Student: The target is a DUF6916 domain-containing protein from Gammaproteobacteria: MQDLRSLNHTEFARCLNQTFTLDPGVPDEVRAIPLVLIEVTEYGSGAAGPHRRQPFCVLFRGPALPVLPQRTYVIDHESLGRLELFLVPVGPDGQGMRYEAVFT

The starting minibinder is: MKSAAEIVREMAEEALKEFKEAVEKVKKGDKKYEQKLIEIRRAFFKEVMNEIEENPEEAEEIMEIFMKFRQRRSKLIQKYFGQ

Here is the predicted structure of the unmutated complex.
């Protein structure tokens, strides 16, 4: 499991437009859910000290339905490994439902 | 004079009002508002981080307001686009 506090936006930016797999944590009848990383946005003035990363946010697109409730999910990626991300639905874009994770 | 947390609370209420209007437009098929949903959250998150940076003694309270905003937004999405 990756330590989220050690990740920065550049590590996610390298994975832009790549597919992550969300483990819904339910019985085998529910398949892993594909999430495509569609945006990485860095925030802050650049004033963060050497011990703190700049805040950033990532946006995923998943299937339009079902709309996943906000909670922490286990998400896997080939290069980033296994992550626990708190995802919040933020609205459809005609191709699916978008979800955000924020890193402070 | 308002505290940083009260300023953020007021921003959150305004952001939620704008978000609900945008959600209603998207539900009616107005695709221009699909990006508006993302822009509202980006703008509010930026202000939250700025207020925390300027007022670290209130950071915990400000984060609670932000988390409540996210929860209220999530409930709107479930209401309008869920089963």
């Amino acid at each position: 499991m990756q330590d989220l506090r050690s990740l920065n936006h550049t590590e996610f930016a390298r994975c832009l437009n790549q597919t992550f797999t969300l483990d819904p944590g339910v019985p085998d009848e529910v398949r892993a859910i594909p999430l495509v990383l569609i945006e990485v946005t860095e925030y802050g003035s650049g004033a963060a000290g050497p011990h703190r990363r700049q805040p950033f946010c990532v946006l995923f697109r998943g299937p339009a339905l079902p709309v996943l409730p906000q909670r922490t999910y286990v998400i896997d990626h080939e290069s980033l490994g296994r992550l626990e991300l708190f995802l919040v639905p933020v609205g459809p874009d005609g191709q699916g439902m978008r979800y955000e994770a924020v890193f402070t | 004079m308002k505290s940083a947390a009260e300023i953020v609370r007021e921003m959150a209420e305004e952001a939620l009002k704008e978000f609900k209007e945008a959600v209603e437009k998207v539900k009616k098929g107005d695709k221009k508002y699909e990006q508006k949903l993302i822009e509202i959250r980006r703008a509010f998150f930026k202000e939250v981080m700025n207020e925390i940076e300027e007022n670290p003694e209130e950071a915990e309270e400000i984060m609670e307001i932000f988390m409540k905003f996210r929860q209220r937004r999530s409930k709107l999405i479930q209401k309008y686009f869920g089963q």

Tutor: All structures and binding changes here come from a computational model, not from measurement.

Student: Do the binder mutations glutamate 53 to phenylalanine and isoleucine 77 to phenylalanine make it stickier?

Tutor: No, far less sticky, as predicted. In helix 2, Phe53 loses a faint touch on target Ser45 and Ala47. In helix 3, Phe77 keeps isoleucine's packing on target Pro89, Val90, Gly91 and Met97 and adds Val67, but packing elsewhere slips. The ring may be too bulky, though either mutation could be responsible.

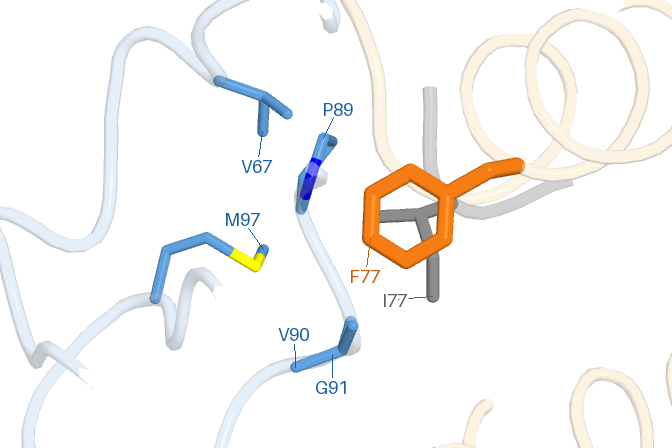
Isoleucine 77 to phenylalanine near target Pro89 and Met97, with the old side chain gray, the new orange and target residues blue. In every panel, a dashed line is a polar contact in that particular model; the text follows the consensus of the predictions, so the two can differ.

Student: Which direction does binding move with arginine 41 to glutamine and isoleucine 77 to valine?

Tutor: Upward, in the model, making this the current lead. In helix 2, Gln41 replaces a salt bridge to target Glu100 with a hydrogen bond, while the smaller Val77 keeps all of isoleucine's partners. Binder Arg70 and Arg73 already pair with Glu100, so a third positive charge may be surplus, but the credit can't be divided.

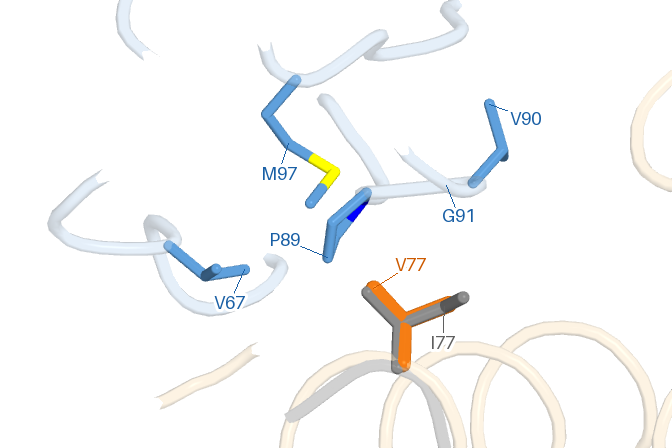
Isoleucine 77 to valine beside target Pro89, Val90 and Met97.

Student: Is glutamate 53 to threonine with arginine 70 to glutamine an upgrade or a downgrade?

Tutor: Neither; a predicted sideways move. Thr53 settles against target Ala47. In helix 3, Gln70 still meets target Val88 but loses Val102 and both polar links to Glu100. Those may be dispensable, or the mutations may offset each other.

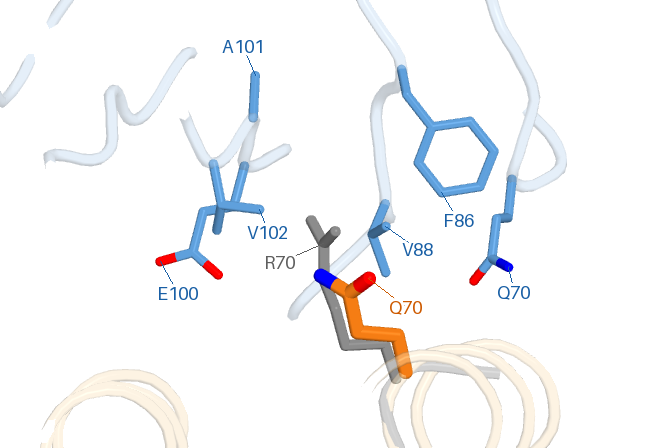
Arginine 70 to glutamine near target Val88, Glu100 and Val102.

Student: Do lysine 46 to arginine and glutamate 53 to serine make the binder stickier?

Tutor: No, it is modelled as about equally sticky. Arg46, in helix 2, leans on target Tyr43, which lysine only grazes, while Ser53 has no lasting partner. Both positions seem peripheral.

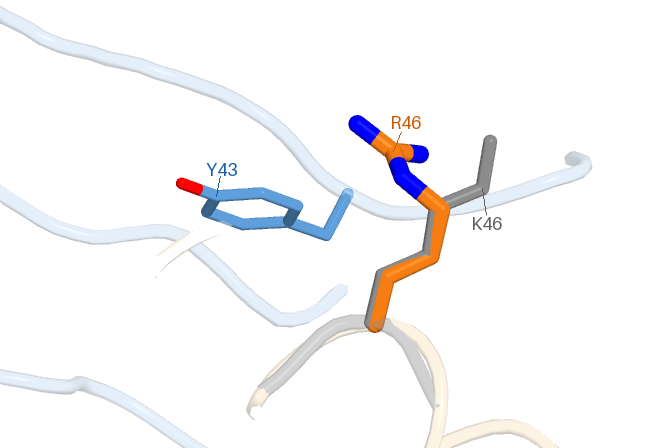
Lysine 46 to arginine beside target Tyr43.

Student: Which way does binding move with glutamate 34 to aspartate?

Tutor: Nowhere; the prediction stays flat. This helix 2 residue still rests on target Asp93 and hydrogen-bonds to Arg98 through its own backbone, which a shorter side chain can leave intact.

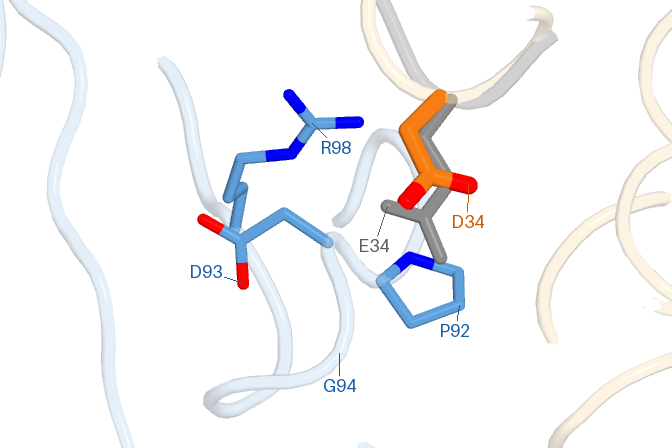
Glutamate 34 to aspartate near target Asp93 and Arg98.

Student: Is serine 74 to leucine an upgrade or a downgrade?

Tutor: A large predicted downgrade. Ser74, in helix 3, nestles against target Gln70 and Pro89; with leucine, the binder can't be placed reliably. The gap probably suits only a small side chain.

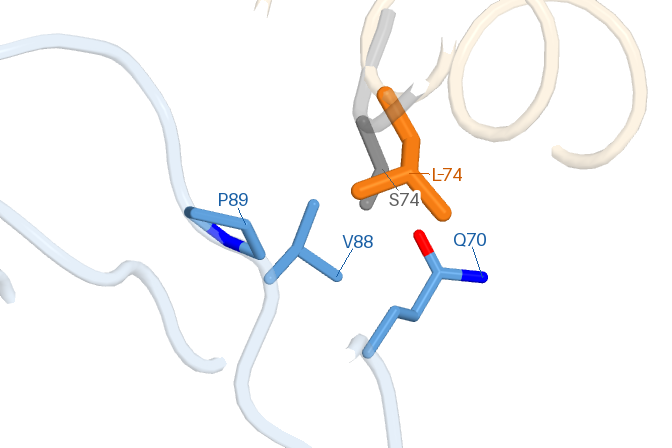
Serine 74 to leucine beside target Gln70 and Pro89.

Student: Does methionine 67 to glutamine make the binder stickier?

Tutor: No, predicted binding is about the same. Met67, in helix 3, only brushes target Phe86, so little seems lost when polar glutamine lets go.

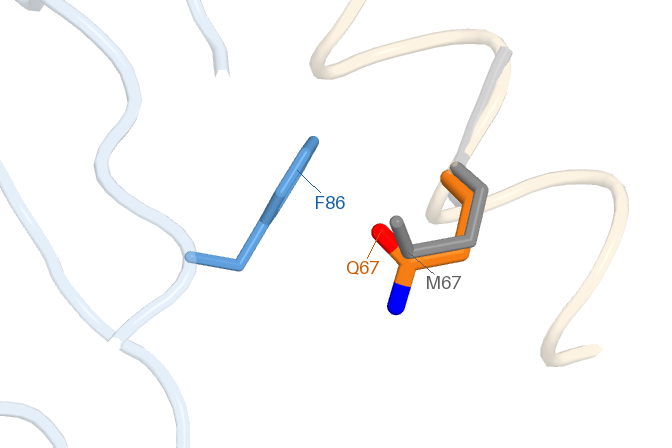
Methionine 67 to glutamine near target Phe86.

Student: Which direction does binding take with valine 77 to phenylalanine?

Tutor: Steeply downward, in the model. Valine's fit against target Pro89 through Gly91 and Met97 gives way to an uncertain binding arrangement. This time the ring comes alone, strengthening the suspicion that it crowds the patch.

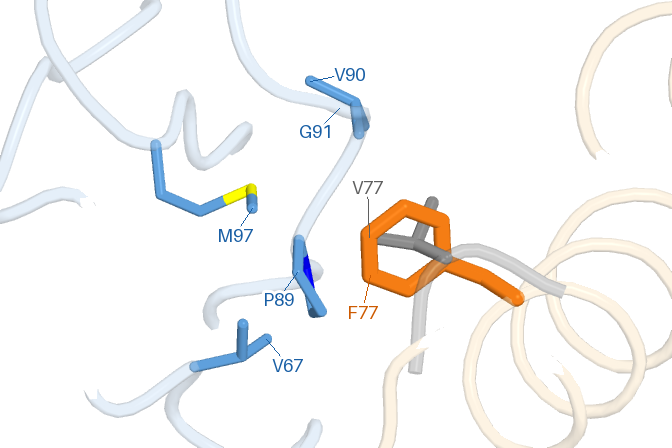
Valine 77 to phenylalanine beside target Pro89, Gly91 and Met97.

Student: Is glutamate 34 to asparagine an upgrade or a downgrade?

Tutor: Neither, by prediction. The contacts with target Asp93 and Arg98 survive, suggesting that the negative charge is unnecessary.

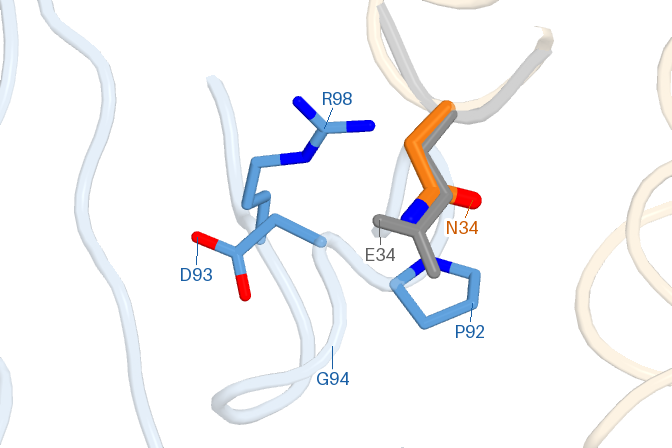
Glutamate 34 to asparagine near target Asp93 and Arg98.

Student: Do arginine 73 to asparagine and phenylalanine 81 to methionine make the binder stickier?

Tutor: No, it is predicted to be much less sticky. Both lie in helix 3. Short, neutral Asn73 gives up target Val90 and the Glu100 salt bridge; Met81 keeps target Pro92 but loses Met97. Gln41's bond to Glu100 also goes. Lost charge pairing or lost ring packing could each matter.

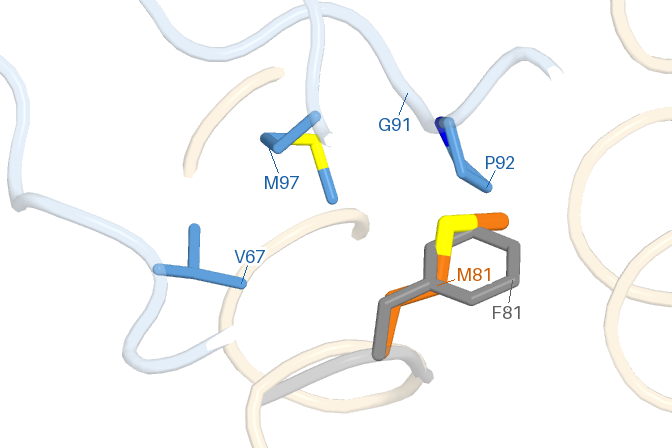
Phenylalanine 81 to methionine near target Pro92 and Met97.

Student: Where does binding go with leucine 37 to arginine and glutamine 78 to leucine?

Tutor: Computed binding falls sharply. Arg37, in helix 2, keeps target Gly91 and gains backbone hydrogen bonds to Val90 and Pro92, but brings positive charge near target Arg98. Leu78, in helix 3, meets target Val67 and Pro69 but cannot make glutamine's hydrogen bonds to the Val67 and Leu68 backbone. Repulsion and unpaired backbone groups are both plausible costs.

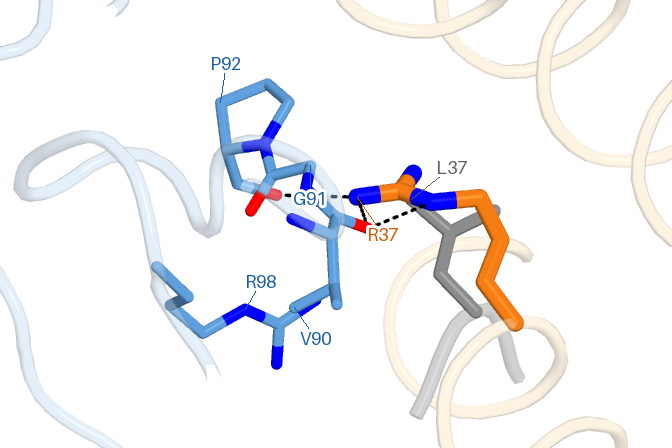
Leucine 37 to arginine near target Gly91, Pro92 and Arg98.

Student: Is valine 26 to alanine with glutamine 71 to arginine an upgrade or a downgrade?

Tutor: A predicted downgrade. Ala26, in helix 1, loses a slight touch on target Pro92, and Arg71, in helix 3, mostly withdraws from target Gln70. Leu37 and Arg73 also lose packing, so the seating may loosen, through either mutation.

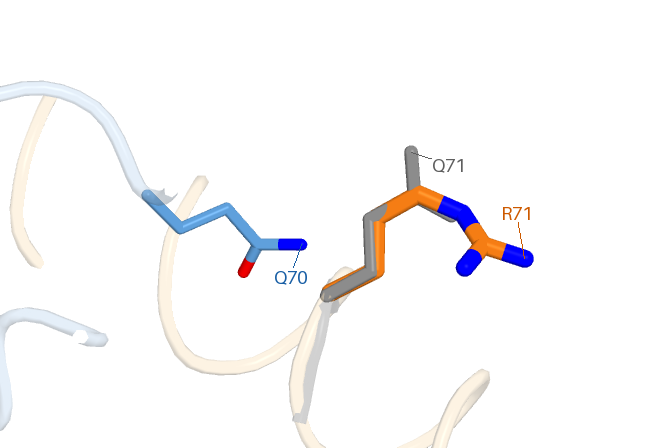
Glutamine 71 to arginine beside target Gln70.

Student: Do phenylalanine 66 to tryptophan and serine 74 to leucine make the binder stickier?

Tutor: No, far less sticky in the model. In the current lead, Phe66 of helix 3 rests on target Val102 and Ser74 on Gln70 and Pro89; this candidate has no dependable placement. Leu74 does that alone, so tryptophan's effect is unknown.

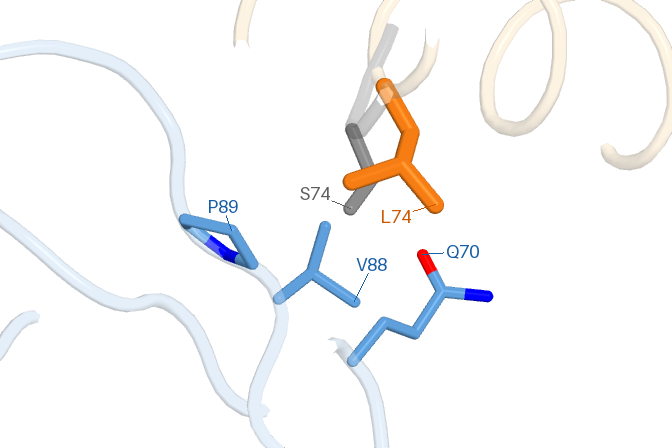
Serine 74 to leucine near target Gln70, Val88 and Pro89.

Student: Which direction does binding move with arginine 70 to alanine?

Tutor: Nowhere, by prediction. Alanine keeps only target Val88, dropping Val102 and the bonds to Glu100. Even this salt bridge looks expendable, perhaps because Gln41 and Arg73 still engage Glu100.

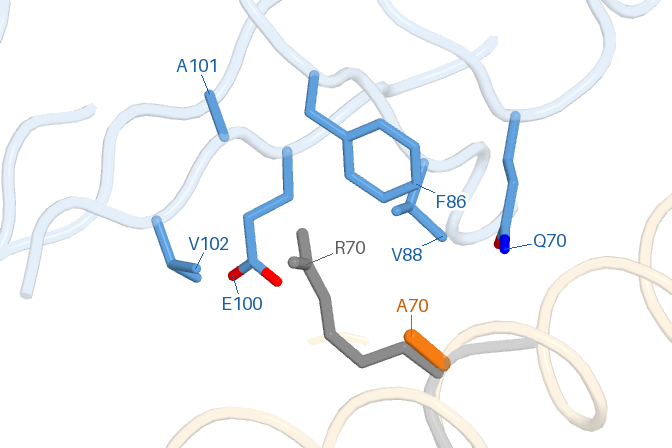
Arginine 70 to alanine near target Val88, Glu100 and Val102.

Student: Is methionine 49 to phenylalanine an upgrade or a downgrade?

Tutor: A predicted upgrade, and it becomes the current lead. Phe49, in helix 2, keeps methionine's contacts with target Pro55 and Thr104 and adds Tyr43. A rigid ring plausibly suits these tyrosine and proline surfaces. Other contacts shift too, with Glu53 gaining a hydrogen bond to target Ser45 and Arg42 losing one to Thr41.

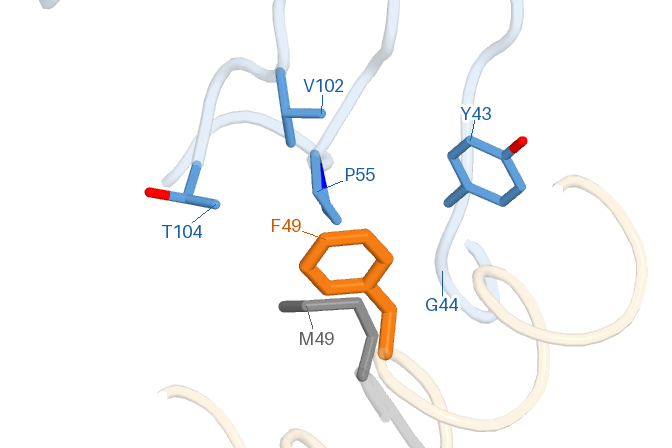
Methionine 49 to phenylalanine beside target Tyr43, Pro55 and Thr104.

Student: Does arginine 70 to proline make the binder stickier?

Tutor: No, less sticky, as modelled. Proline trades target Phe86, Val102 and the Glu100 salt bridge for Val88. Since alanine and glutamine tolerate similar losses in the earlier lead, the likelier cause is proline straining helix 3.

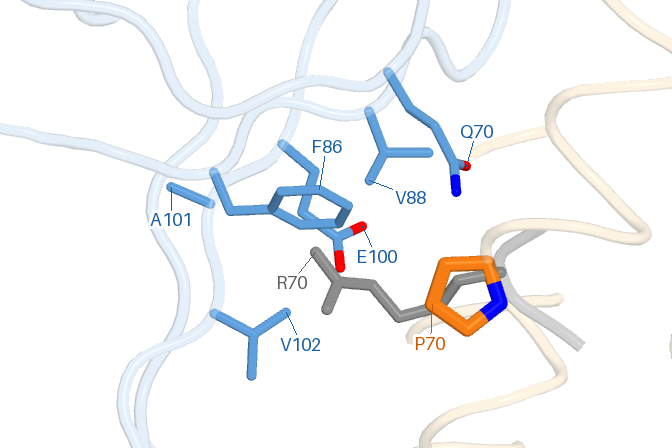
Arginine 70 to proline near target Phe86, Val88 and Glu100.

Student: Which way does binding move with phenylalanine 66 to tyrosine?

Tutor: Downward, the model predicts. Firm contact with target Val102 becomes a light touch on Val102 and Glu100, and Phe49 loses target Tyr43. The added hydroxyl may sit poorly in this nonpolar spot.

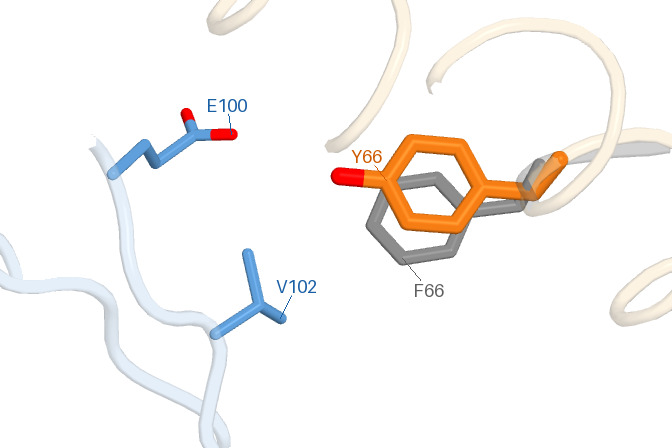
Phenylalanine 66 to tyrosine beside target Glu100 and Val102.

Student: Is serine 74 to leucine with phenylalanine 81 to isoleucine an upgrade or a downgrade?

Tutor: A large computed downgrade. Leu74 touches target Gln70 and Pro89 but lacks serine's hydrogen bond to Gln70, and Val77 loses Pro89. Ile81 keeps target Met97 while swapping Pro92 for Val67. Crowding at 74 may suffice, leaving isoleucine's share unclear.

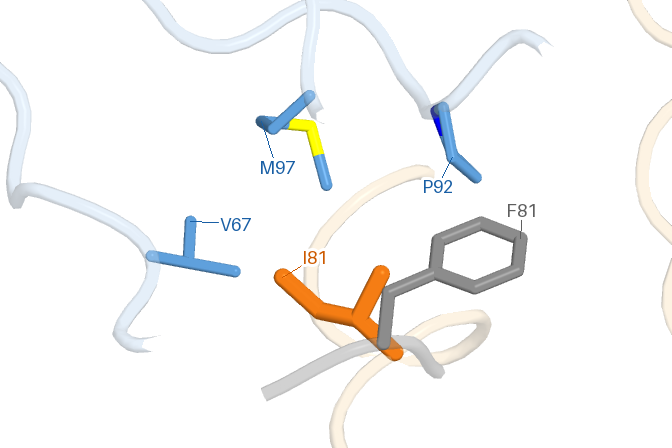
Phenylalanine 81 to isoleucine near target Val67, Pro92 and Met97.

Student: Does glutamate 34 to glutamine make the binder stickier?

Tutor: No, about equally sticky by prediction. It loses target Pro92 and a hydrogen bond to the Gly94 backbone but keeps Asp93 and Arg98, again suggesting a forgiving position.

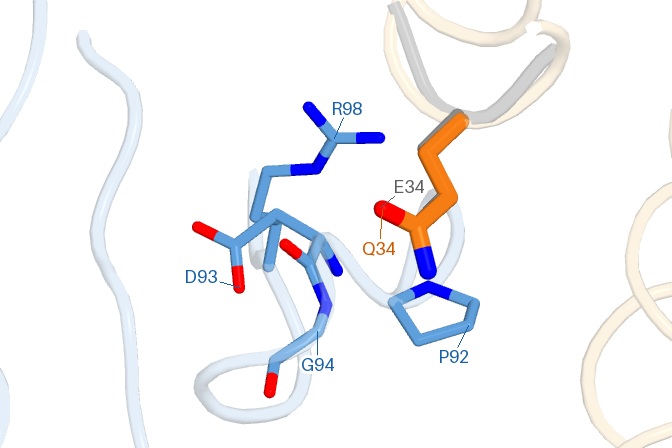
Glutamate 34 to glutamine near target Pro92, Asp93, Gly94 and Arg98.

Student: Which design comes out best?

Tutor: The one carrying arginine 41 to glutamine, isoleucine 77 to valine and methionine 49 to phenylalanine. Its interface is confidently modelled, and it is predicted to bind far better than the start: MKSAAEIVREMAEEALKEFKEAVEKVKKGDKKYEQKLIEIQRAFFKEVFNEIEENPEEAEEIMEIFMKFRQRRSKLVQKYFGQ

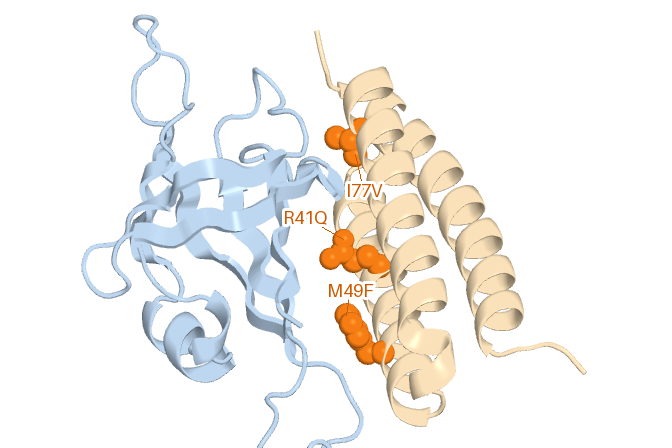
The final complex, with the target pale blue, the binder pale orange and the mutated side chains as orange spheres.

Student: What does this target want from a binder?

Tutor: The predictions favor nonpolar side chains sized to each patch: phenylalanine at binder position 49 against target Tyr43 and Pro55, phenylalanine at 66 against Val102, and compact valine at 77 against Pro89 through Gly91, with small serine at 74. They favor Gln41 and Arg73 facing target Glu100, Gln78 bonding to the target backbone, and Leu37 and Phe81 along Gly91 and Pro92, though that evidence comes from paired mutations.

Positions 34, 46, 53, 67 and 70 tolerate some change. The predictions argue against bulk at 74 or 77, tyrosine at 66, proline at 70 and, less certainly, positive charge near target Arg98.